An arginine on a helix of the target, a GntR family transcriptional regulator from Actinomycetes, lies amid the starting antibody Fv's loops. All structures and outcomes here are computed, and none has been tested experimentally.

Target: MRVLDALSEDIREGRIGAGERIPSEAELCARFKVARETARRAVRELRERGVVYTEWGKGTFVRSAESNQGDA

Starting design: VH: QVQLVQSGAEVKKPGSSVKVSCKASGGSFSTVLVSWVRQAPGQGLEWMGGINTKKGTTNYAQKFQGRVTITADESTSTAYMELSSLRSEDTAVYYCARFEVTISRSSRGRKEYKEIWGQGTTVTVSS VL: QSALTQPASVSASPGQSITISCTGTSSNPVFYFFVSWYQQHPGKAPKLLIFDVNKRPSGVSHRFSGSKSGNTASLTISGLQAEDEADYYCASGLSWSDRVFGTGTKVTVL

Co-folded model of the target and the binder:
Amino acid sequence: MRVLDALSEDIREGRIGAGERIPSEAELCARFKVARETARRAVRELRERGVVYTEWGKGTFVRSAESNQGDA
Amino acid sequence: QVQLVQSGAEVKKPGSSVKVSCKASGGSFSTVLVSWVRQAPGQGLEWMGGINTKKGTTNYAQKFQGRVTITADESTSTAYMELSSLRSEDTAVYYCARFEVTISRSSRGRKEYKEIWGQGTTVTVSS
Amino acid sequence: QSALTQPASVSASPGQSITISCTGTSSNPVFYFFVSWYQQHPGKAPKLLIFDVNKRPSGVSHRFSGSKSGNTASLTISGLQAEDEADYYCASGLSWSDRVFGTGTKVTVL
């Protein structure tokens, strides 16, 4: 919840912009001092909520008007 | 209290462009998150796009991509929306809106979110 | 284009409660954490009533509440009053980046 809430706020308030990469799981672990599974779970929840999407080999990105083309 | 004041009504010919301004006044401010929404007579709200002035990035609805340009001038606290290649179906009221976050003591450091809207600018496109 | 679907109109008598639905489409199956509701009186700009599904900005009456289940968000107006007669719009996404509005609902107070 702490990681999820912080990332959600950063996105809501524009500190992480549309189409930008969110911090990696390793970076989240270091920043919040949490286990890998905790960071992974927060990112998964953001994905399930449609806030972010993951591109294999490139990272996880904030949704934008362009990415709005119906990929769930 | 922050207020958004938009430029006055405009009558335009098809094929021309319009540039609507949206000036923030009456409070402190810095970077803002601004959106533009229009409403044709008797119709619903339609999102056109927005700007994140902290990032200097813009996002546009696909329908308006290539015709709309949203900009901001932080030194004058003014955002602009320009729509080109106007058609009769572009006749509408155009609104700007600003998303704002404050932290107050009465909320024990909890964030409070506001959205402030301009008064609207009527643009009429007719031959 | 993917608009969020709302009933065209809803009516009720003063003091009653109403609920307005807002449903995503199959092409937009993740029905968002960033859900907002707006009230608009004739000739006026919209006013934010609810953001993030169920949160009220300062100054918005507790008679307005929001919820979400699956691909449907709902706005409930309890204790309906004459001044609640207006148009209501749901919206998804963030207003500066990826907003989609609902089709709008006219509320009539009988």

Binder residues are marked HC (heavy chain) or LC (light chain); unmarked residues are the target's. Numbering is sequential along each chain. The template is the best design so far.

## Mutant 1

Problem: HC Leu33 packs against Glu13, LC Tyr32 against Arg63, and LC Leu94 against Ile11 and Arg12; LC Asn28 lacks steady contact. What does HC L33G + LC N28D + LC Y32N + LC L94K do?

Solution: Predicted binding is much weaker, with no reliable pose. Lost packing and a lysine near Arg12 may both contribute.

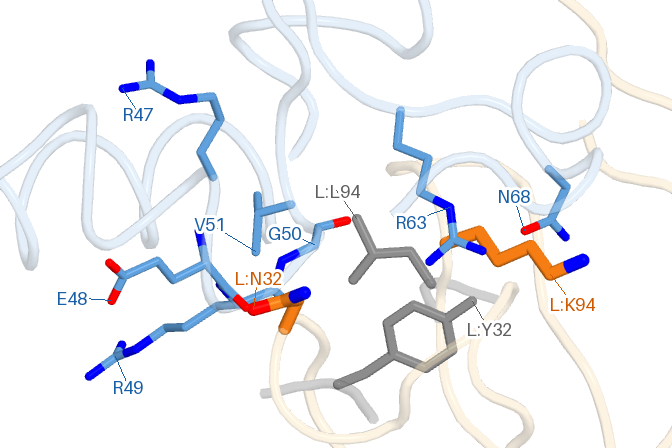
LC Y32N + LC L94K overlaid on the template pose near Arg49 and Arg63, with old side chains gray, new ones orange and target residues blue. Each close-up shows one of several predicted models, with close polar atoms joined by dashes; a bond that most other predictions lack is treated as absent in the text.

## Mutant 2

Problem: HC Phe99 rests on Arg12 and LC Phe33 on Arg49; LC Val30 grazes Arg49 and Gly50, and LC Pro29 has no steady partner. How does HC F99Q + LC P29M + LC V30W + LC F33E fare?

Solution: It is predicted to be deleterious. Placement becomes uncertain, perhaps because polar groups replace rings that covered arginines.

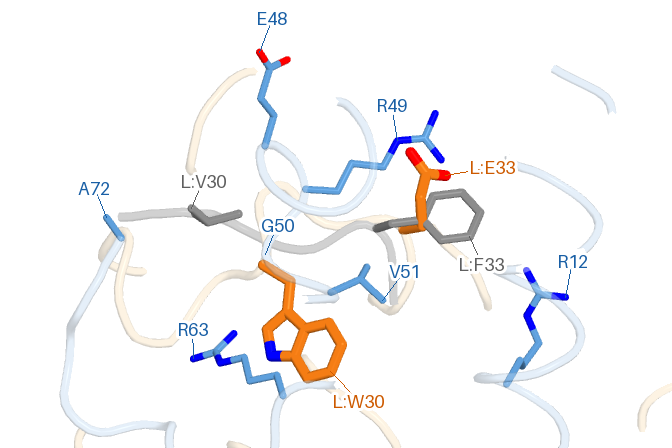
LC V30W + LC F33E on the template pose near Arg49 and Gly50.

## Mutant 3

Problem: HC Leu33 touches Glu13, HC Lys55 engages Arg15 and Glu20, HC Asn59 skims Ala18, Ser64 and Ala65, and LC Asp98 meets Ser64. What follows from HC L33R + HC K55Q + HC N59S + LC D98F?

Solution: The combination is expected to hurt badly. No dependable pose emerges; losing the Glu20 salt bridge is one possible cause.

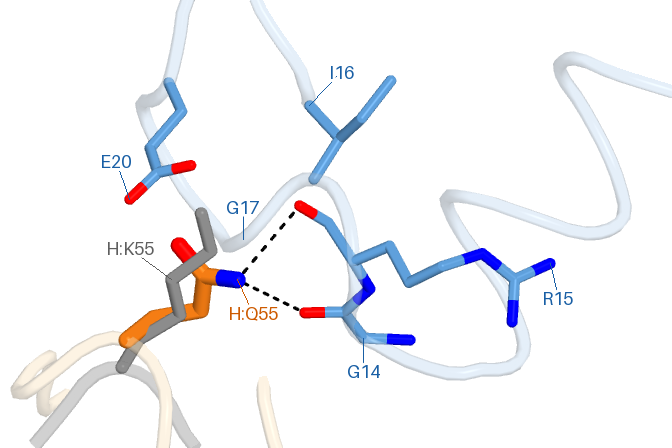
HC K55Q near Arg15 and Glu20.

## Mutant 4

Problem: LC Asp98 contacts Ser64, while HC Ile103 and LC Asn28 lack steady contacts. What about HC I103S + LC N28D + LC D98K?

Solution: Predicted binding is weaker. LC Lys98 meets Ala65 and LC Phe51 reaches Arg12, but packing fades between HC Tyr113 and Glu13 and between LC Leu94 and Ile11, possibly outweighing the gains.

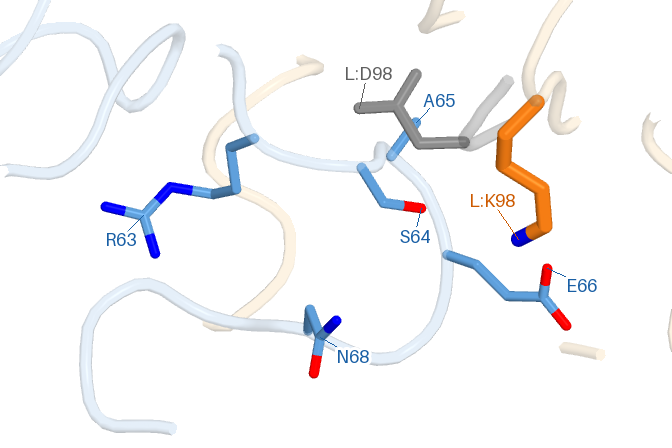
LC D98K near Ser64 and Ala65.

## Mutant 5

Problem: HC Lys111 forms salt bridges with Glu9 and Glu13, and LC Phe34 covers Ile11, Arg12 and Val51; HC Asn59 and LC Val30 only brush the target. How does HC N59V + HC K111Y + LC V30K + LC F34I compare?

Solution: It is predicted to destabilize the complex greatly. The pose is unresolved, plausibly through loss of charge pairing and aromatic packing.

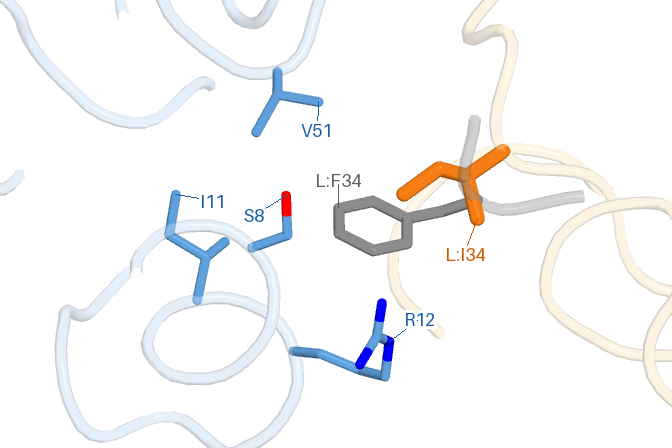
LC F34I on the template pose near Ile11, Arg12 and Val51.

## Mutant 6

Problem: LC Phe33 lies against Arg49, which LC Val30 grazes; LC Trp96 lies against Arg12, and framework LC Phe51 lacks steady contact. What does LC V30N + LC F33Y + LC F51Y + LC W96F bring?

Solution: It is predicted to be beneficial and becomes the template. The pose shifts: LC Asn30 packs against Arg49, LC Tyr33 hydrogen-bonds to it, and LC Phe96 makes a backbone hydrogen bond with Arg12. These may offset packing lost by HC Trp47 and HC Lys55, though no change is isolated.

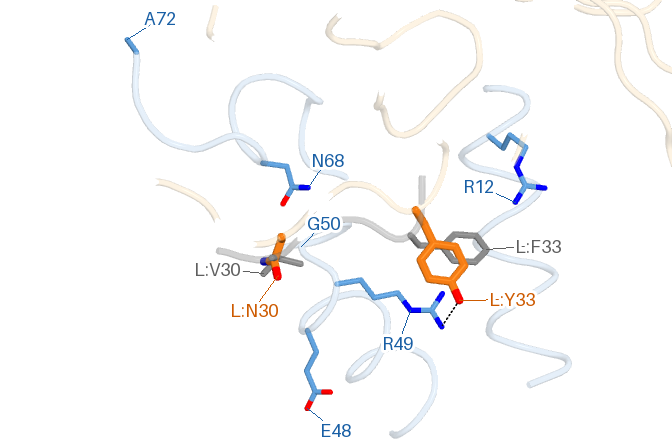
LC V30N + LC F33Y near Arg49 and Gly50.

## Mutant 7

Problem: HC Asn52 hydrogen-bonds to the Gly14 backbone and LC Tyr33 to Arg49; HC Val101 skims Glu13, and LC Gly93 skims Ala65. What comes of HC N52Y + HC V101I + LC Y33Q + LC G93S?

Solution: Much weaker binding is predicted, without a trustworthy pose. A ring may fit poorly where asparagine met the target's backbone.

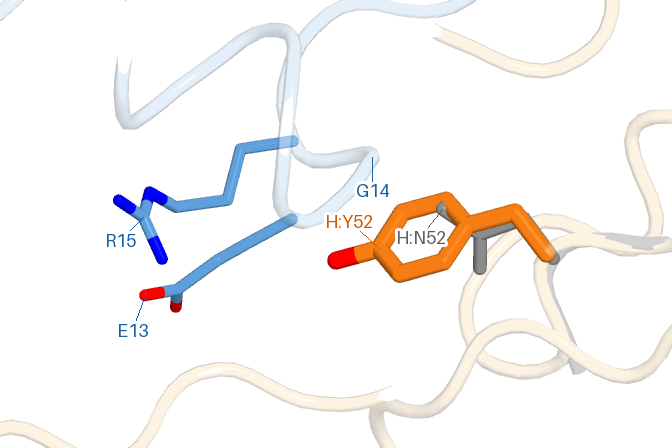
HC N52Y on the template pose near Gly14.

## Mutant 8

Problem: LC Tyr32 now has no steady target contact. Does LC Y32P matter?

Solution: It is expected to help and is carried forward. The proline makes no steady contact either, but the pose shifts: LC Pro29 reaches Arg63 and Ser67, and HC Val101 meets Glu13, while some light-chain packing on Arg12 and Arg63 disappears. Proline's restricted backbone may favorably shape CDR-L1.

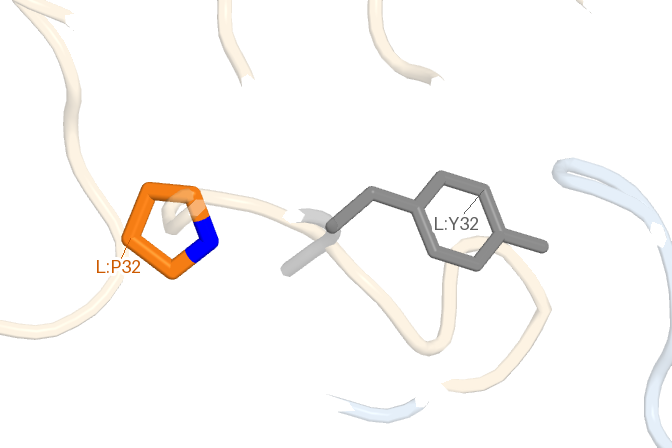
LC Y32P, with the old binder laid onto the new pose and no target residue close enough to draw.

## Mutant 9

Problem: HC Phe99 and HC Tyr113 cover Arg12 and Glu13, the tyrosine hydrogen-bonding to Glu13; LC Ser95 and LC Phe96 graze Arg12. How does HC F99S + HC Y113W + LC S95Y + LC F96K perform?

Solution: It is predicted to be strongly deleterious. No clear pose forms, perhaps because the pocket around Arg12 is disrupted and gains positive charge.

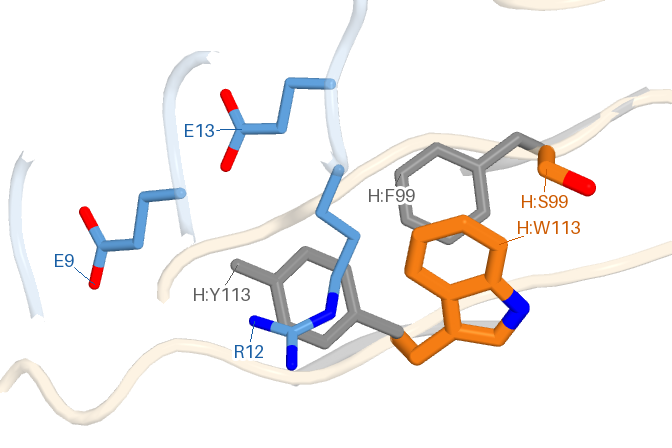
HC Y113W + HC F99S on the template pose near Arg12 and Glu13.

## Mutant 10

Problem: HC Leu33 packs against Glu13 and Gly14; LC Ser92 and LC Arg99 brush Ala65. What happens with HC L33Y + LC S92V + LC R99W?

Solution: Predicted binding weakens sharply. HC Tyr33 adds a hydrogen bond to the Glu13 backbone, but the pose moves and contacts with Ser8, Glu66 and Ser67 are lost. The added bulk may displace the binder.

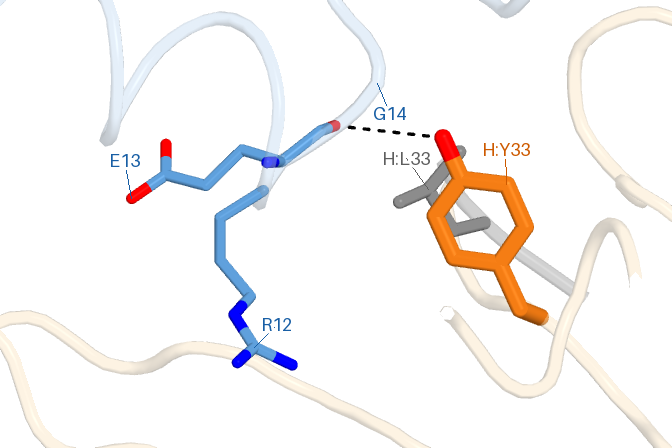
HC L33Y near Glu13 and Gly14.

## Mutant 11

Problem: HC Phe99 contacts Arg12 and Glu13, LC Phe34 contacts Arg49 and Val51, and HC Ser107 lacks a steady partner. What is the effect of HC F99L + HC S107R + LC F34Y?

Solution: The mutant is predicted to stabilize the complex and becomes the template. HC Leu99 retains the packing, while HC Arg107 makes no steady contact. LC Tyr34 adds a hydrogen bond to Arg49, a plausible but unisolated source of the gain.

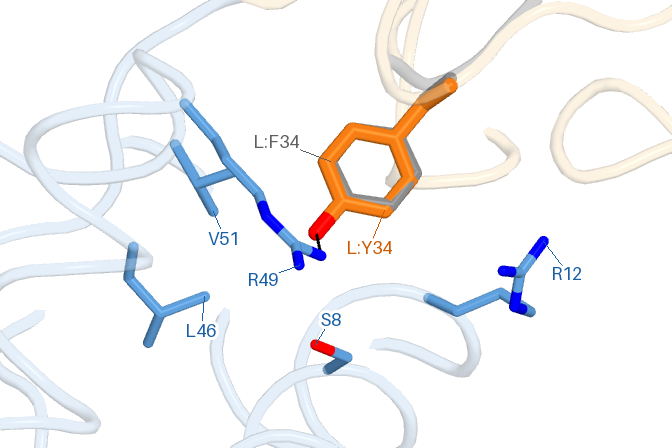
LC F34Y near Arg49 and Val51.

## Mutant 12

Problem: HC Lys111 pairs with Glu9 and Glu13 but sits near the like-charged Arg15. What does HC K111W do?

Solution: It is expected to hurt severely, leaving no reliable pose. The salt bridges probably outweigh any repulsion, and neither tryptophan nor the earlier tyrosine can supply them.

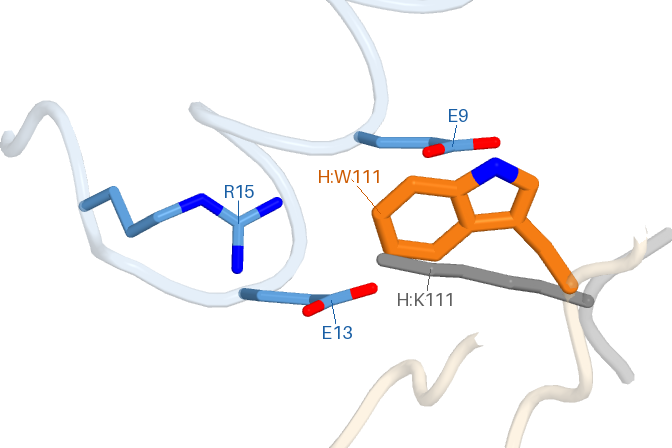
HC K111W on the template pose near Glu9, Glu13 and Arg15.

## Mutant 13

Problem: LC Tyr34 hydrogen-bonds to Arg49 and packs against it and Val51. How does LC Y34I fare?

Solution: Predicted binding is weaker. Isoleucine only grazes both, and LC Pro29 and LC Asn30 lose packing. Tyrosine's reach and hydroxyl probably suit this spot better.

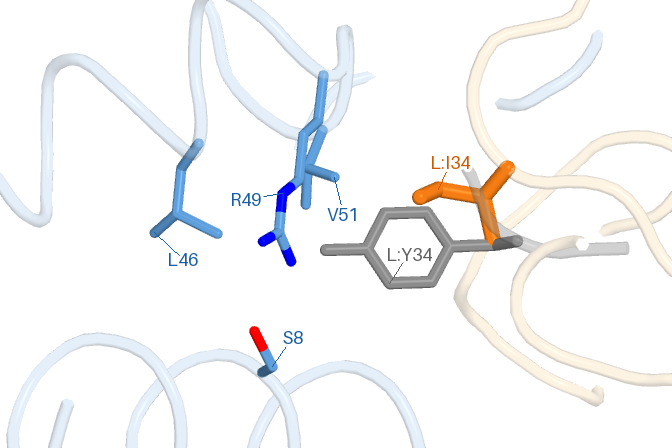
LC Y34I near Arg49 and Val51.

## Mutant 14

Problem: HC Tyr113 engages Arg12 and Glu13, LC Tyr33 and LC Tyr34 contact Arg49, and LC Asp52 forms a salt bridge with Arg12. What about HC Y113R + LC Y33I + LC Y34F + LC D52N?

Solution: A large destabilization is predicted, and placement is uncertain. Removing an acid and adding a base near Arg12 may be responsible.

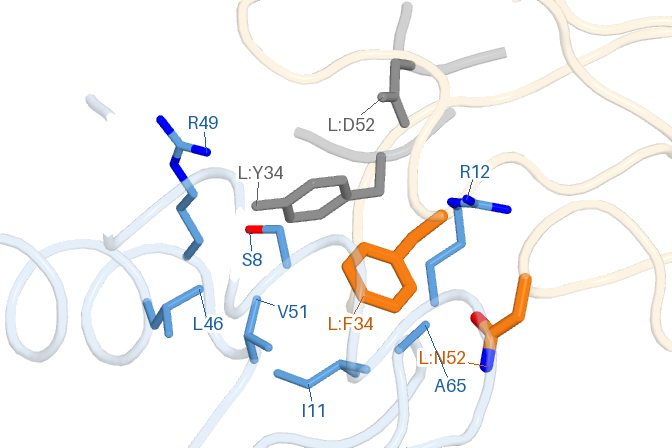
LC Y34F + LC D52N near Arg12 and Arg49.

## Mutant 15

Problem: LC Asp52 pairs with Arg12. What does LC D52Y do alone?

Solution: It is predicted to be highly deleterious, with no dependable pose. Arg12 likely needs the negative charge, which tyrosine and the earlier asparagine both lack.

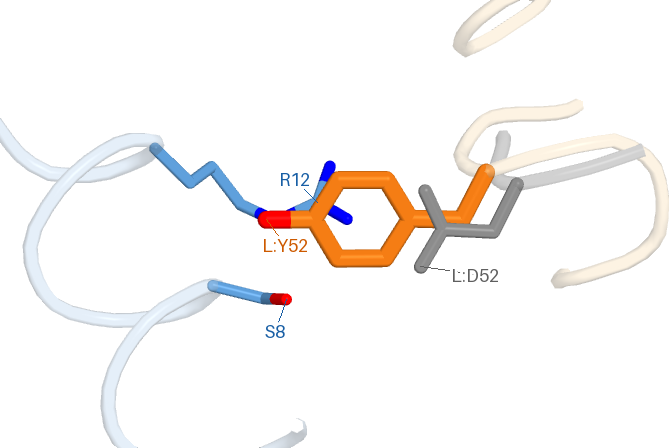
LC D52Y on the template pose near Ser8 and Arg12.

## What the target wants

Mutant 11 is the best overall, with a confidently modelled interface and much stronger predicted binding than the start. It carries HC F99L + HC S107R + LC V30N + LC Y32P + LC F33Y + LC F34Y + LC F51Y + LC W96F.

Final design: VH: QVQLVQSGAEVKKPGSSVKVSCKASGGSFSTVLVSWVRQAPGQGLEWMGGINTKKGTTNYAQKFQGRVTITADESTSTAYMELSSLRSEDTAVYYCARLEVTISRSRRGRKEYKEIWGQGTTVTVSS VL: QSALTQPASVSASPGQSITISCTGTSSNPNFPYYVSWYQQHPGKAPKLLIYDVNKRPSGVSHRFSGSKSGNTASLTISGLQAEDEADYYCASGLSFSDRVFGTGTKVTVL

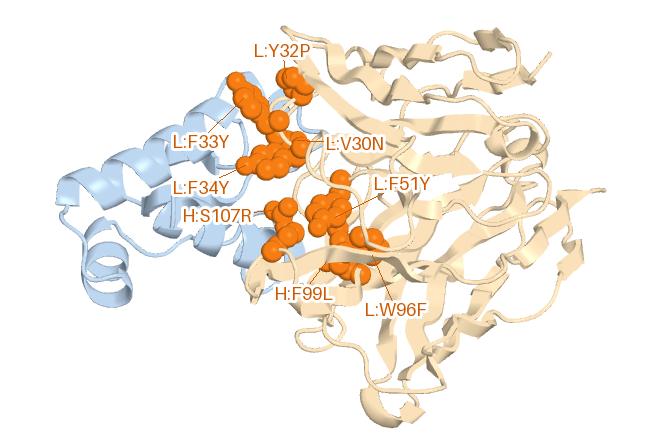
The final complex, target pale blue and binder pale orange, with changed side chains as orange spheres.

The predictions favor complementary charges along the target's helix: aspartate at LC 52 for Arg12, and lysine at HC 111 for Glu9 and Glu13. They also favor tyrosine at LC 34 for Arg49 and Val51, and proline at LC 32.

Less directly, since these were changed only in combination, they support leucines at HC 33, HC 99 and LC 94 and tyrosine at HC 113 packing around Arg12 and Glu13. The same goes for tyrosine at LC 33 against Arg49, and for asparagine at HC 52 and lysine at HC 55 holding the target's adjoining loop.

They argue against trading the helix salt bridges for aromatic bulk, replacing LC Tyr34 with isoleucine and, more tentatively, adding positive charge near Arg12.